# Side-chain replacements in a nanobody against a phage head closure protein

Target, a phage head closure protein from Betaproteobacteria: MLAAGRLNQRVTLQAKTVTRGAGGEEVPAWADVAPTWAEVEPLRGREFFAAQGAQYACDVKVRMRYRADIAVGKPLILHAGEWRELRIVWRGQPHDVTSVIEVRGGREAIELLCVAGVRDGR

Starting nanobody, numbered sequentially along the chain: QVQLVESGGGLVQTGGSLRLSCAASGRTSDVRLYGWFRQAPGKEREFVSSILRHSGRTFYANSVKGRFTISRDNAKNTVYLQMNSLKAEDTAVYYCAAVRFVVGPINLPSSYDYWGQGTQVTVSS

A model of the two together, with the target as the first chain:
């Protein structure tokens, strides 16, 4: 199914954290959790559709080996004993994870549906 | 946790335009996705449009593509729906929705955790 030779892209998994700014306010930050090997499939801006007309936000699919520290369904990763919002960095660009899907069950592989464009926040 | 208040609804003639606003408050920095849904009498809520809070990428139901535009202003924690070329079939209560984690399809109401009270849009001929 997910052959090791297809896992030829390096991605960094990140967890959302909170730090304190100079005025004591909470400021979001991202901590590196782990680098990992993955298969990365760009969709060239196309949307991911499931059966029944369901529509997912997805520009890039990222497949990797199953990990118990990534939740299936919600895009969460275990960091410092707590489930935190997950994102990934690929080729130096952060990507939002919109969904995590277990591929064919059996805890073999997961697929992250990702959206690029962190700098397009206007 | 997240409160949403819609405004801008009203009565408009076919072919007219309206701009809806959705003011968000509470834990808005955690919101990943905002959406607009609508519900006509006797029908289920249907997807209209959504926008990713961070990237600004947008999604539209086929019935509104080319006529409606979603946008957001993260500094004001406000989401907008510009509705042009309105038709009688656009008559509905319009709801703003939000979710902190995008789980599952963006076009299903069950994917959203927070909802506003709705604003009525009526398109007359």
């Amino acid at each position: 199914m997910l052959a090791a030779g297809r896992l030829n892209q390096r991605v960094t998994l990140q967890a959302k954290t909170v730090t304190r700014g100079a005025g004591g306010e909470e400021v979001p930050a991202w901590a590196d959790v782990a680098p990992t090997w993955a298969e990365v499939e760009p969709l060239r801006g196309r949307e991911f559709f499931a059966a029944q007309g369901a529509q997912y936000a997805c520009d890039v699919k990222v497949r990797m080996r199953y990990r118990a520290d990534i939740a299936v369904g919600k895009p969460l990763i275990l960091h410092a004993g707590e489930w935190r919002e997950l994102r990934i960095v690929w080729r130096g660009q952060p990507h939002d994870v919109t969904s995590v899907i277990e591929v064919r069950g059996g805890r073999e592989a997961i697929e992250l549906l990702c959206v690029a464009g962190v700098r397009d926040g206007r | 946790q997240v409160q949403l208040v819609e405004s801008g609804g009203g009565l408009v003639q076919t072919g007219g335009s309206l701009r809806l606003s959705c003011a968000a408050s509470g834990r808005t920095s955690d919101v990943r996705l905002y959406g607009w849904f609508r519900q006509a009498p006797g029908k289920e809520r249907e997807f209209v449009s959504s926008i990713l809070r961070h990237s600004g990428r947008t999604f539209y139901a086929n019935s509104v593509k080319g006529r409606f535009t979603i946008s957001r202003d993260n500094a004001k924690n406000t989401v907008y729906l510009q509705m042009n070329s309105l038709k009688a079939e656009d008559t509905a209560v319009y709801y703003c929705a939000a979710v902190r984690f995008v789980v599952g399809p963006i076009n299903l109401p069950s994917s959203y955790d927070y909802w506003g009270q709705g604003t009525q849009v009526t398109v007359s001929s």

All structures were computed, and every effect came from comparing predicted interfaces rather than from measurement.

1. The first candidate carried V103W in CDR3, where valine had rested against the target's Lys74. The modelled interface improved, and this became the working design. Tryptophan extended over the target's Pro75 and Leu76 as well, suggesting that a broad ring suited this largely nonpolar patch. The pose also shifted, bringing framework Lys65 into a salt bridge with the target's Glu47 and the binder's Arg32 close to the like-charged target Lys16.

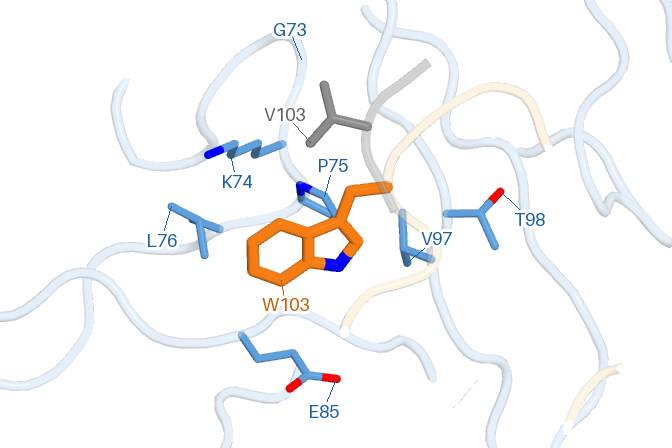
V103W near target Lys74, Pro75 and Leu76, with the old side chain gray, the new one orange and target residues blue. Throughout, dashed lines are the polar contacts of just the one model drawn; the discussion ignores those that don't recur across predictions.

2. F59W enlarged a CDR2 ring that lay against the target's Ala57. This improved the modelled interface and was carried forward. Tryptophan kept the same partner, perhaps covering it more fully, although the binder's Arg57 lost a hydrogen bond to the backbone of target Cys58.

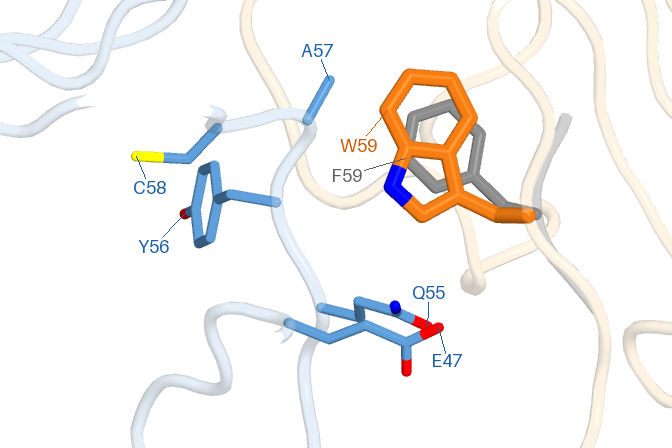
F59W with target Tyr56, Ala57 and Cys58.

3. W103Q put a polar amide in place of the CDR3 ring covering target Lys74, Pro75 and Leu76. The modelled interface deteriorated sharply, so tryptophan stayed. Glutamine touched the target's Pro75 and Glu85 but left Lys74 and Leu76, probably offering too little nonpolar surface.

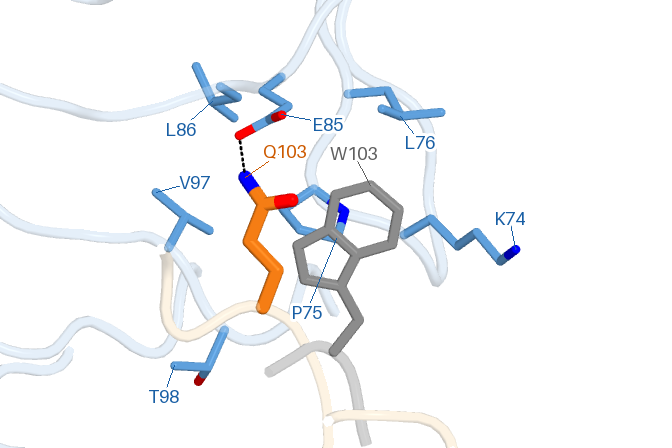
W103Q with target Lys74, Pro75, Leu76 and Glu85.

4. In CDR2, R57Y replaced the arginine that formed a salt bridge with the target's Asp59. A large deterioration of the modelled interface followed, and the candidate was set aside. It could not be placed reliably on the target, so its contacts were uncertain, but a neutral tyrosine could not have preserved the charge pairing.

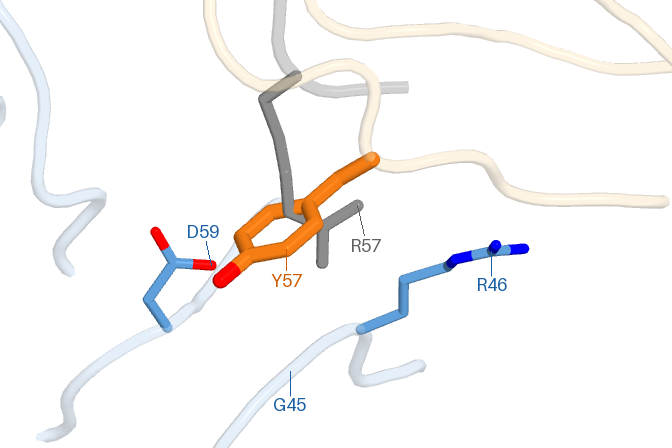
R57Y with target Gly45, Arg46 and Asp59.

5. W103G removed the CDR3 side chain lying across target Lys74, Pro75 and Leu76. The modelled interface deteriorated, leaving the working design unchanged. The pose moved, and glycine only grazed the target's Gly73, Pro75, Thr98 and Ser99. New packing elsewhere, including against target Val115, apparently did not make up for the ring.

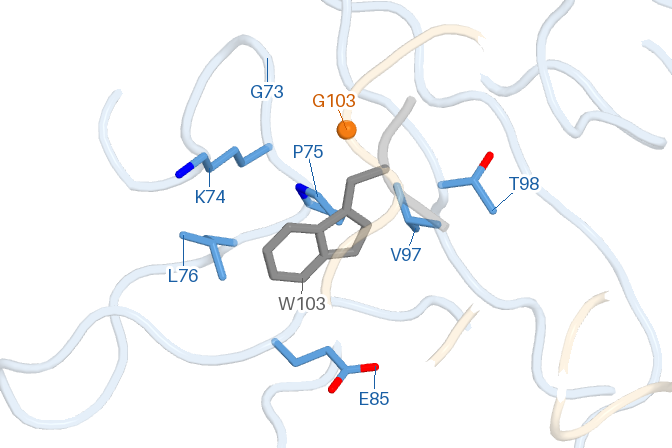
W103G with target Gly73, Lys74, Pro75 and Leu76.

6. R32Y altered CDR1, where arginine paired with the target's Glu85 while sitting near its Lys16. Here the modelled interface deteriorated, and arginine was retained. Tyrosine hydrogen-bonded to target Asp96 and lay against target Arg119, while the binder's Val102 lost contact with target Thr98. The salt bridge may have been worth more than the new neutral contacts.

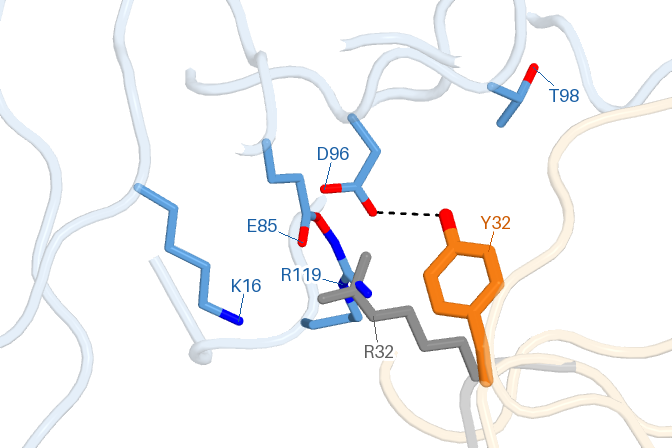
R32Y with target Lys16, Glu85, Asp96 and Arg119.

7. W103I substituted a branched aliphatic group for the CDR3 ring on target Lys74, Pro75 and Leu76. The modelled interface deteriorated greatly, and the replacement was dropped. No dependable binding arrangement emerged. Hydrophobicity alone seemed insufficient, though the contacts did not explain why isoleucine unsettled the pose when the original valine had not.

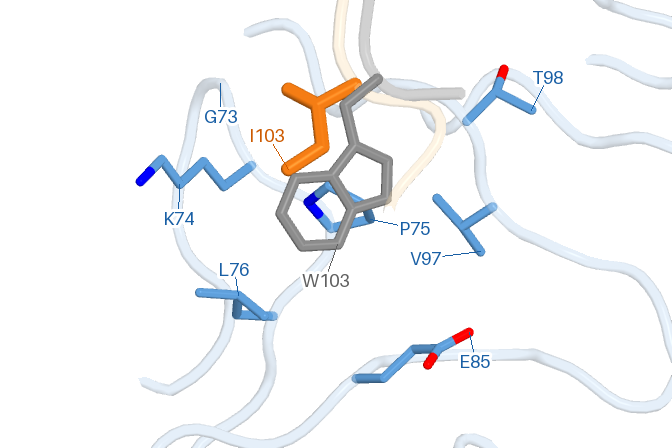
W103I with target Lys74, Pro75 and Leu76.

8. R32Q neutralized the CDR1 residue that bridged to target Glu85 near Lys16. With it came a severe deterioration of the modelled interface, and it was not kept. The nanobody's placement became uncertain. Together with the tyrosine result, this suggested that positive charge was useful here despite the nearby lysine.

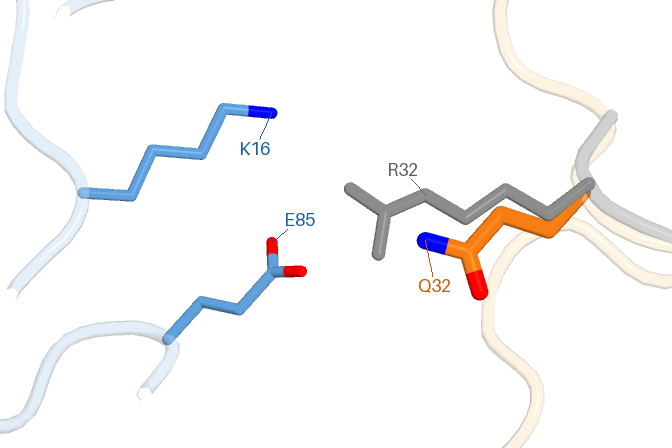
R32Q, laid onto the earlier design's pose, with target Lys16 and Glu85.

9. F101R changed a CDR3 phenylalanine that by then only brushed the target's Glu85. The modelled interface improved, and arginine entered the working design. It too made only slight contact with Glu85, while the binder's Leu52 regained packing on target Val115. Attraction to the glutamate was plausible, but the contacts did not establish it.

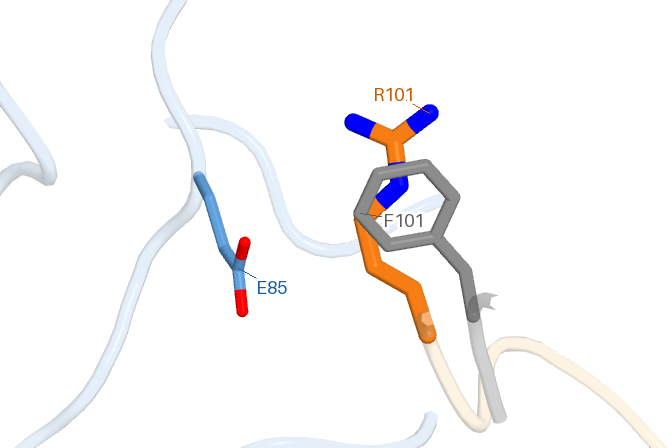
F101R with target Glu85.

10. V102I lengthened a CDR3 side chain resting on the target's Thr98. The modelled interface was essentially unchanged, and valine remained. Isoleucine met the same threonine, so its extra carbon appeared to add nothing useful.

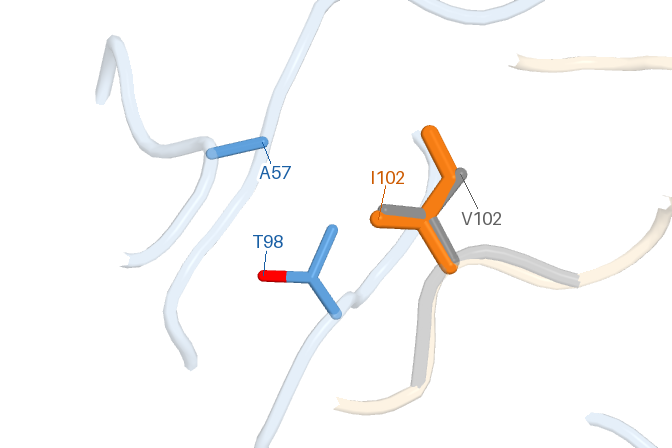
V102I with target Ala57 and Thr98.

11. W103G was tested again, now with Arg101 present and the tryptophan touching target Glu85 as well as Lys74, Pro75 and Leu76. The modelled interface deteriorated steeply, and the working design stood. Glycine made only glancing contact with target Pro75, Val97 and Thr98. A new salt bridge from the binder's Arg32 to target Asp96 evidently could not offset the lost packing.

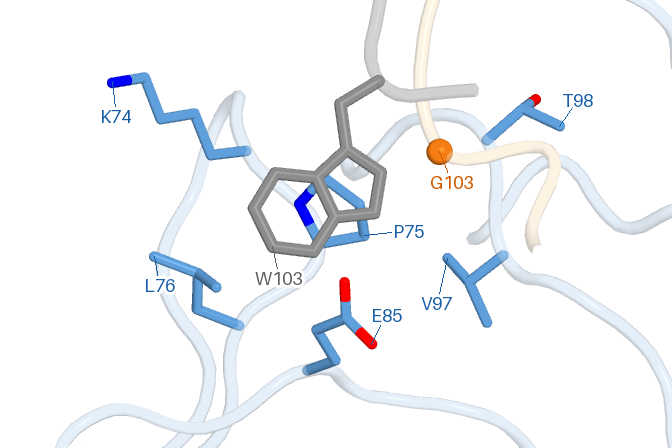
W103G with target Lys74, Pro75, Leu76 and Glu85.

12. R57G deleted the CDR2 side chain paired with the target's Asp59. The result was a deterioration of the modelled interface, so arginine stayed. Glycine had no lasting contact with the target, although the binder's Arg32 gained a bridge to target Asp96. As with tyrosine at position 57, the missing charge was a likely cause.

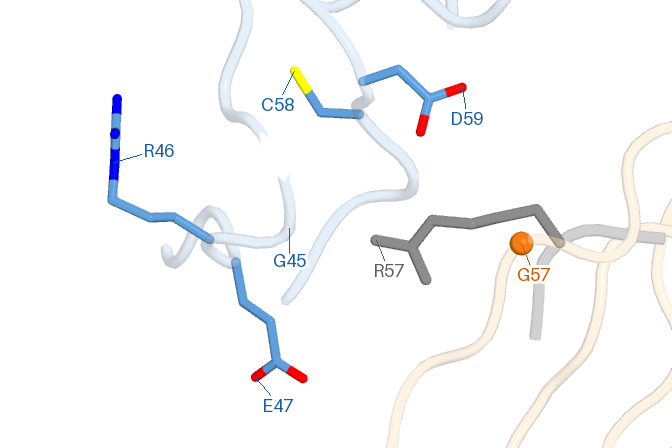
R57G with target Cys58 and Asp59.

13. This candidate combined R57S, W59F and R101L, at positions that had respectively bridged to target Asp59, rested on Ala57 and skimmed Glu85. The modelled interface deteriorated markedly, and none was adopted. The complex had no well-defined arrangement. Losing the Asp59 pairing fitted earlier results, but the three effects could not be separated.

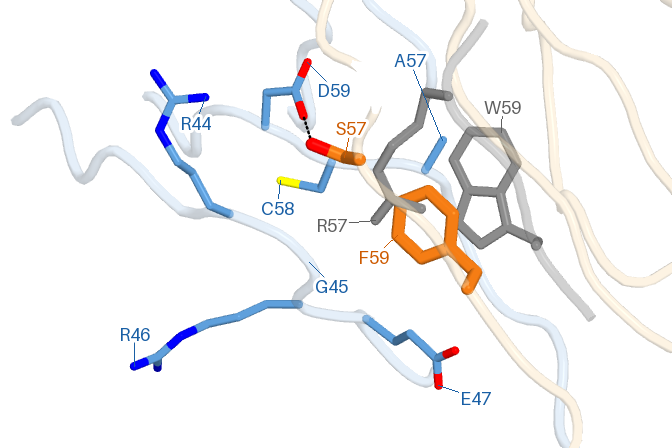
W59F and R57S with target Ala57, Cys58 and Asp59.

14. L52H and H54Q in CDR2 were joined by V102E in CDR3. Leu52 had lain on target Val115 and Val102 on target Thr98, while His54 had hydrogen-bonded to the target's Ala116 backbone and touched its Gly117 and Val118. Together they made the modelled interface deteriorate substantially and were discarded. His52 kept Val115 and added a hydrogen bond to target Asp96, Gln54 retained only Val118, and Glu102 moved to target Pro75. Placing an acid near target Glu85 may have been costly, but no replacement was isolated.

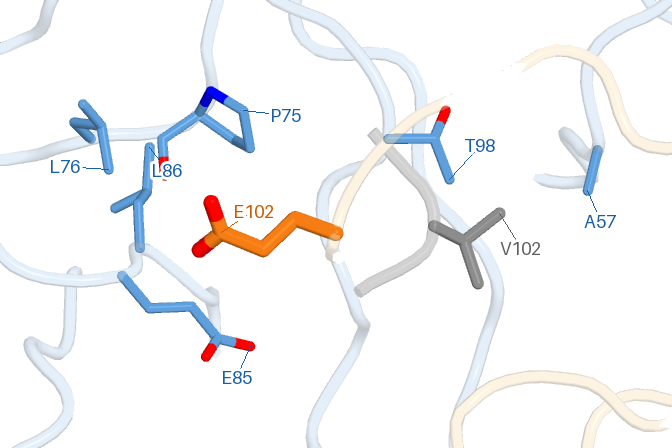
V102E with target Pro75, Glu85 and Thr98.

15. L33M changed a CDR1 residue with no persistent target contact. The modelled interface held about level, and leucine was kept. Methionine likewise found no regular partner, which probably explained the small effect, although the binder's Arg101 came close to target Lys16.

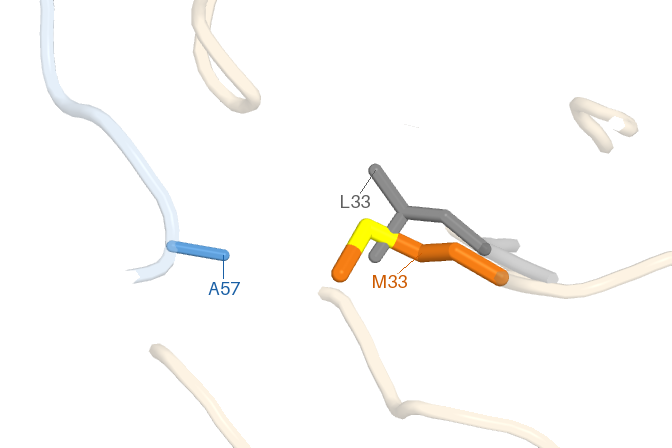
L33M with target Ala57.

16. R32K and L33M in CDR1 were combined with H54E in CDR2. Arg32 had paired with target Glu85 near Lys16, Leu33 had lacked a stable partner, and His54 had engaged target Ala116, Gly117 and Val118. The modelled interface improved, and all three were carried forward. Lys32 formed a salt bridge with target Asp96, away from Lys16. Met33 grazed target Ala57, Glu54 lightly touched target Val118 and Arg122, and the binder's Trp59 added packing on target Val115. Better charge matching may have helped, but no single replacement could be credited, and L33M alone had made little difference.

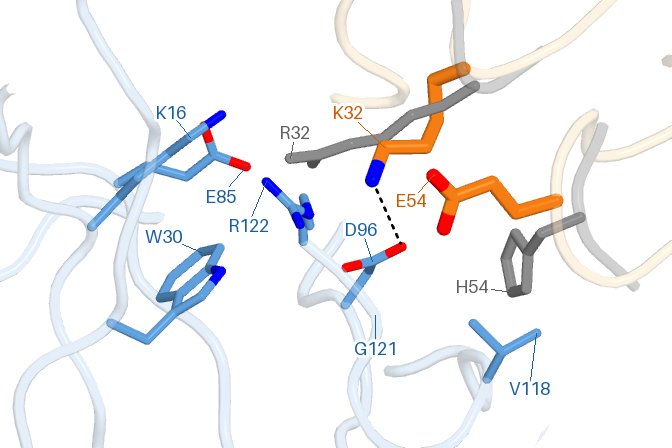
H54E and R32K with target Lys16, Glu85, Asp96, Val118 and Arg122.

17. W103G was applied to this working design, whose tryptophan still covered target Lys74, Pro75, Leu76 and Glu85. Once more the modelled interface deteriorated heavily, and tryptophan was retained. Glycine scarcely reached target Gly73, Pro75 and Thr98, suggesting that the other replacements had not relieved the need for the ring.

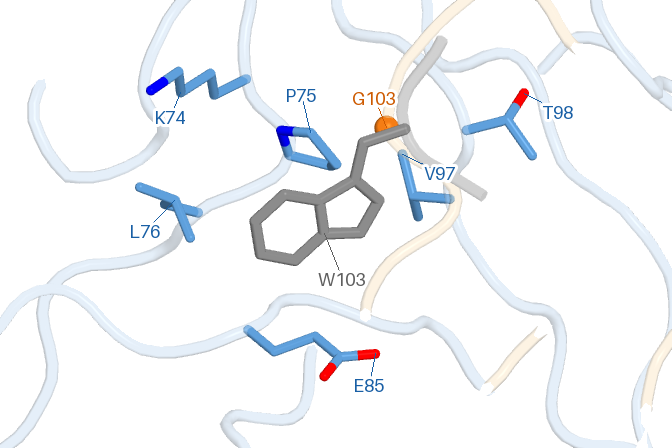
W103G with target Lys74, Pro75, Leu76 and Glu85.

Candidate 16 was the best overall, carrying R32K, L33M, H54E, F59W, F101R and V103W. Its interface was confidently predicted and greatly improved over the start.

Final sequence: QVQLVESGGGLVQTGGSLRLSCAASGRTSDVKMYGWFRQAPGKEREFVSSILRESGRTWYANSVKGRFTISRDNAKNTVYLQMNSLKAEDTAVYYCAAVRRVWGPINLPSSYDYWGQGTQVTVSS

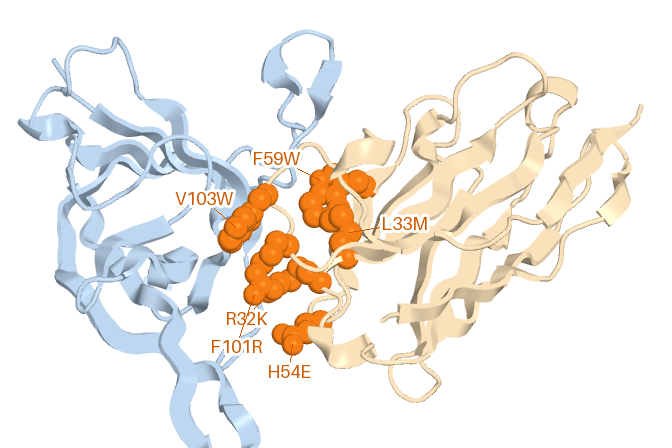
The final complex, with the target pale blue, the binder pale orange and side chains differing from the start as orange spheres.

The predictions favored, above all, a broad aromatic side chain at binder position 103, with tryptophan spanning target Lys74, Pro75, Leu76 and Glu85. They also preferred tryptophan to phenylalanine at position 59, over target Ala57 and Val115. Positive charges suited the target's acidic residues: in the final model Arg57 paired with Asp59, Lys32 with Asp96, Arg101 with Glu85 and framework Lys65 with Glu47, although position 65 was never varied.

Binder Leu52 and Val102 supplied nonpolar packing on target Val115 and Thr98, with isoleucine doing about as well at 102. Binder Pro105, Ile106 and Asn107 held the target's Gly53 to Ala57 stretch through packing and hydrogen bonds to its backbone, but were untested. The predictions argued against smaller side chains at 103, whether polar or aliphatic, against neutral residues at 32 or 57, and, less certainly, against making positions 52 and 102 polar alongside a change at 54.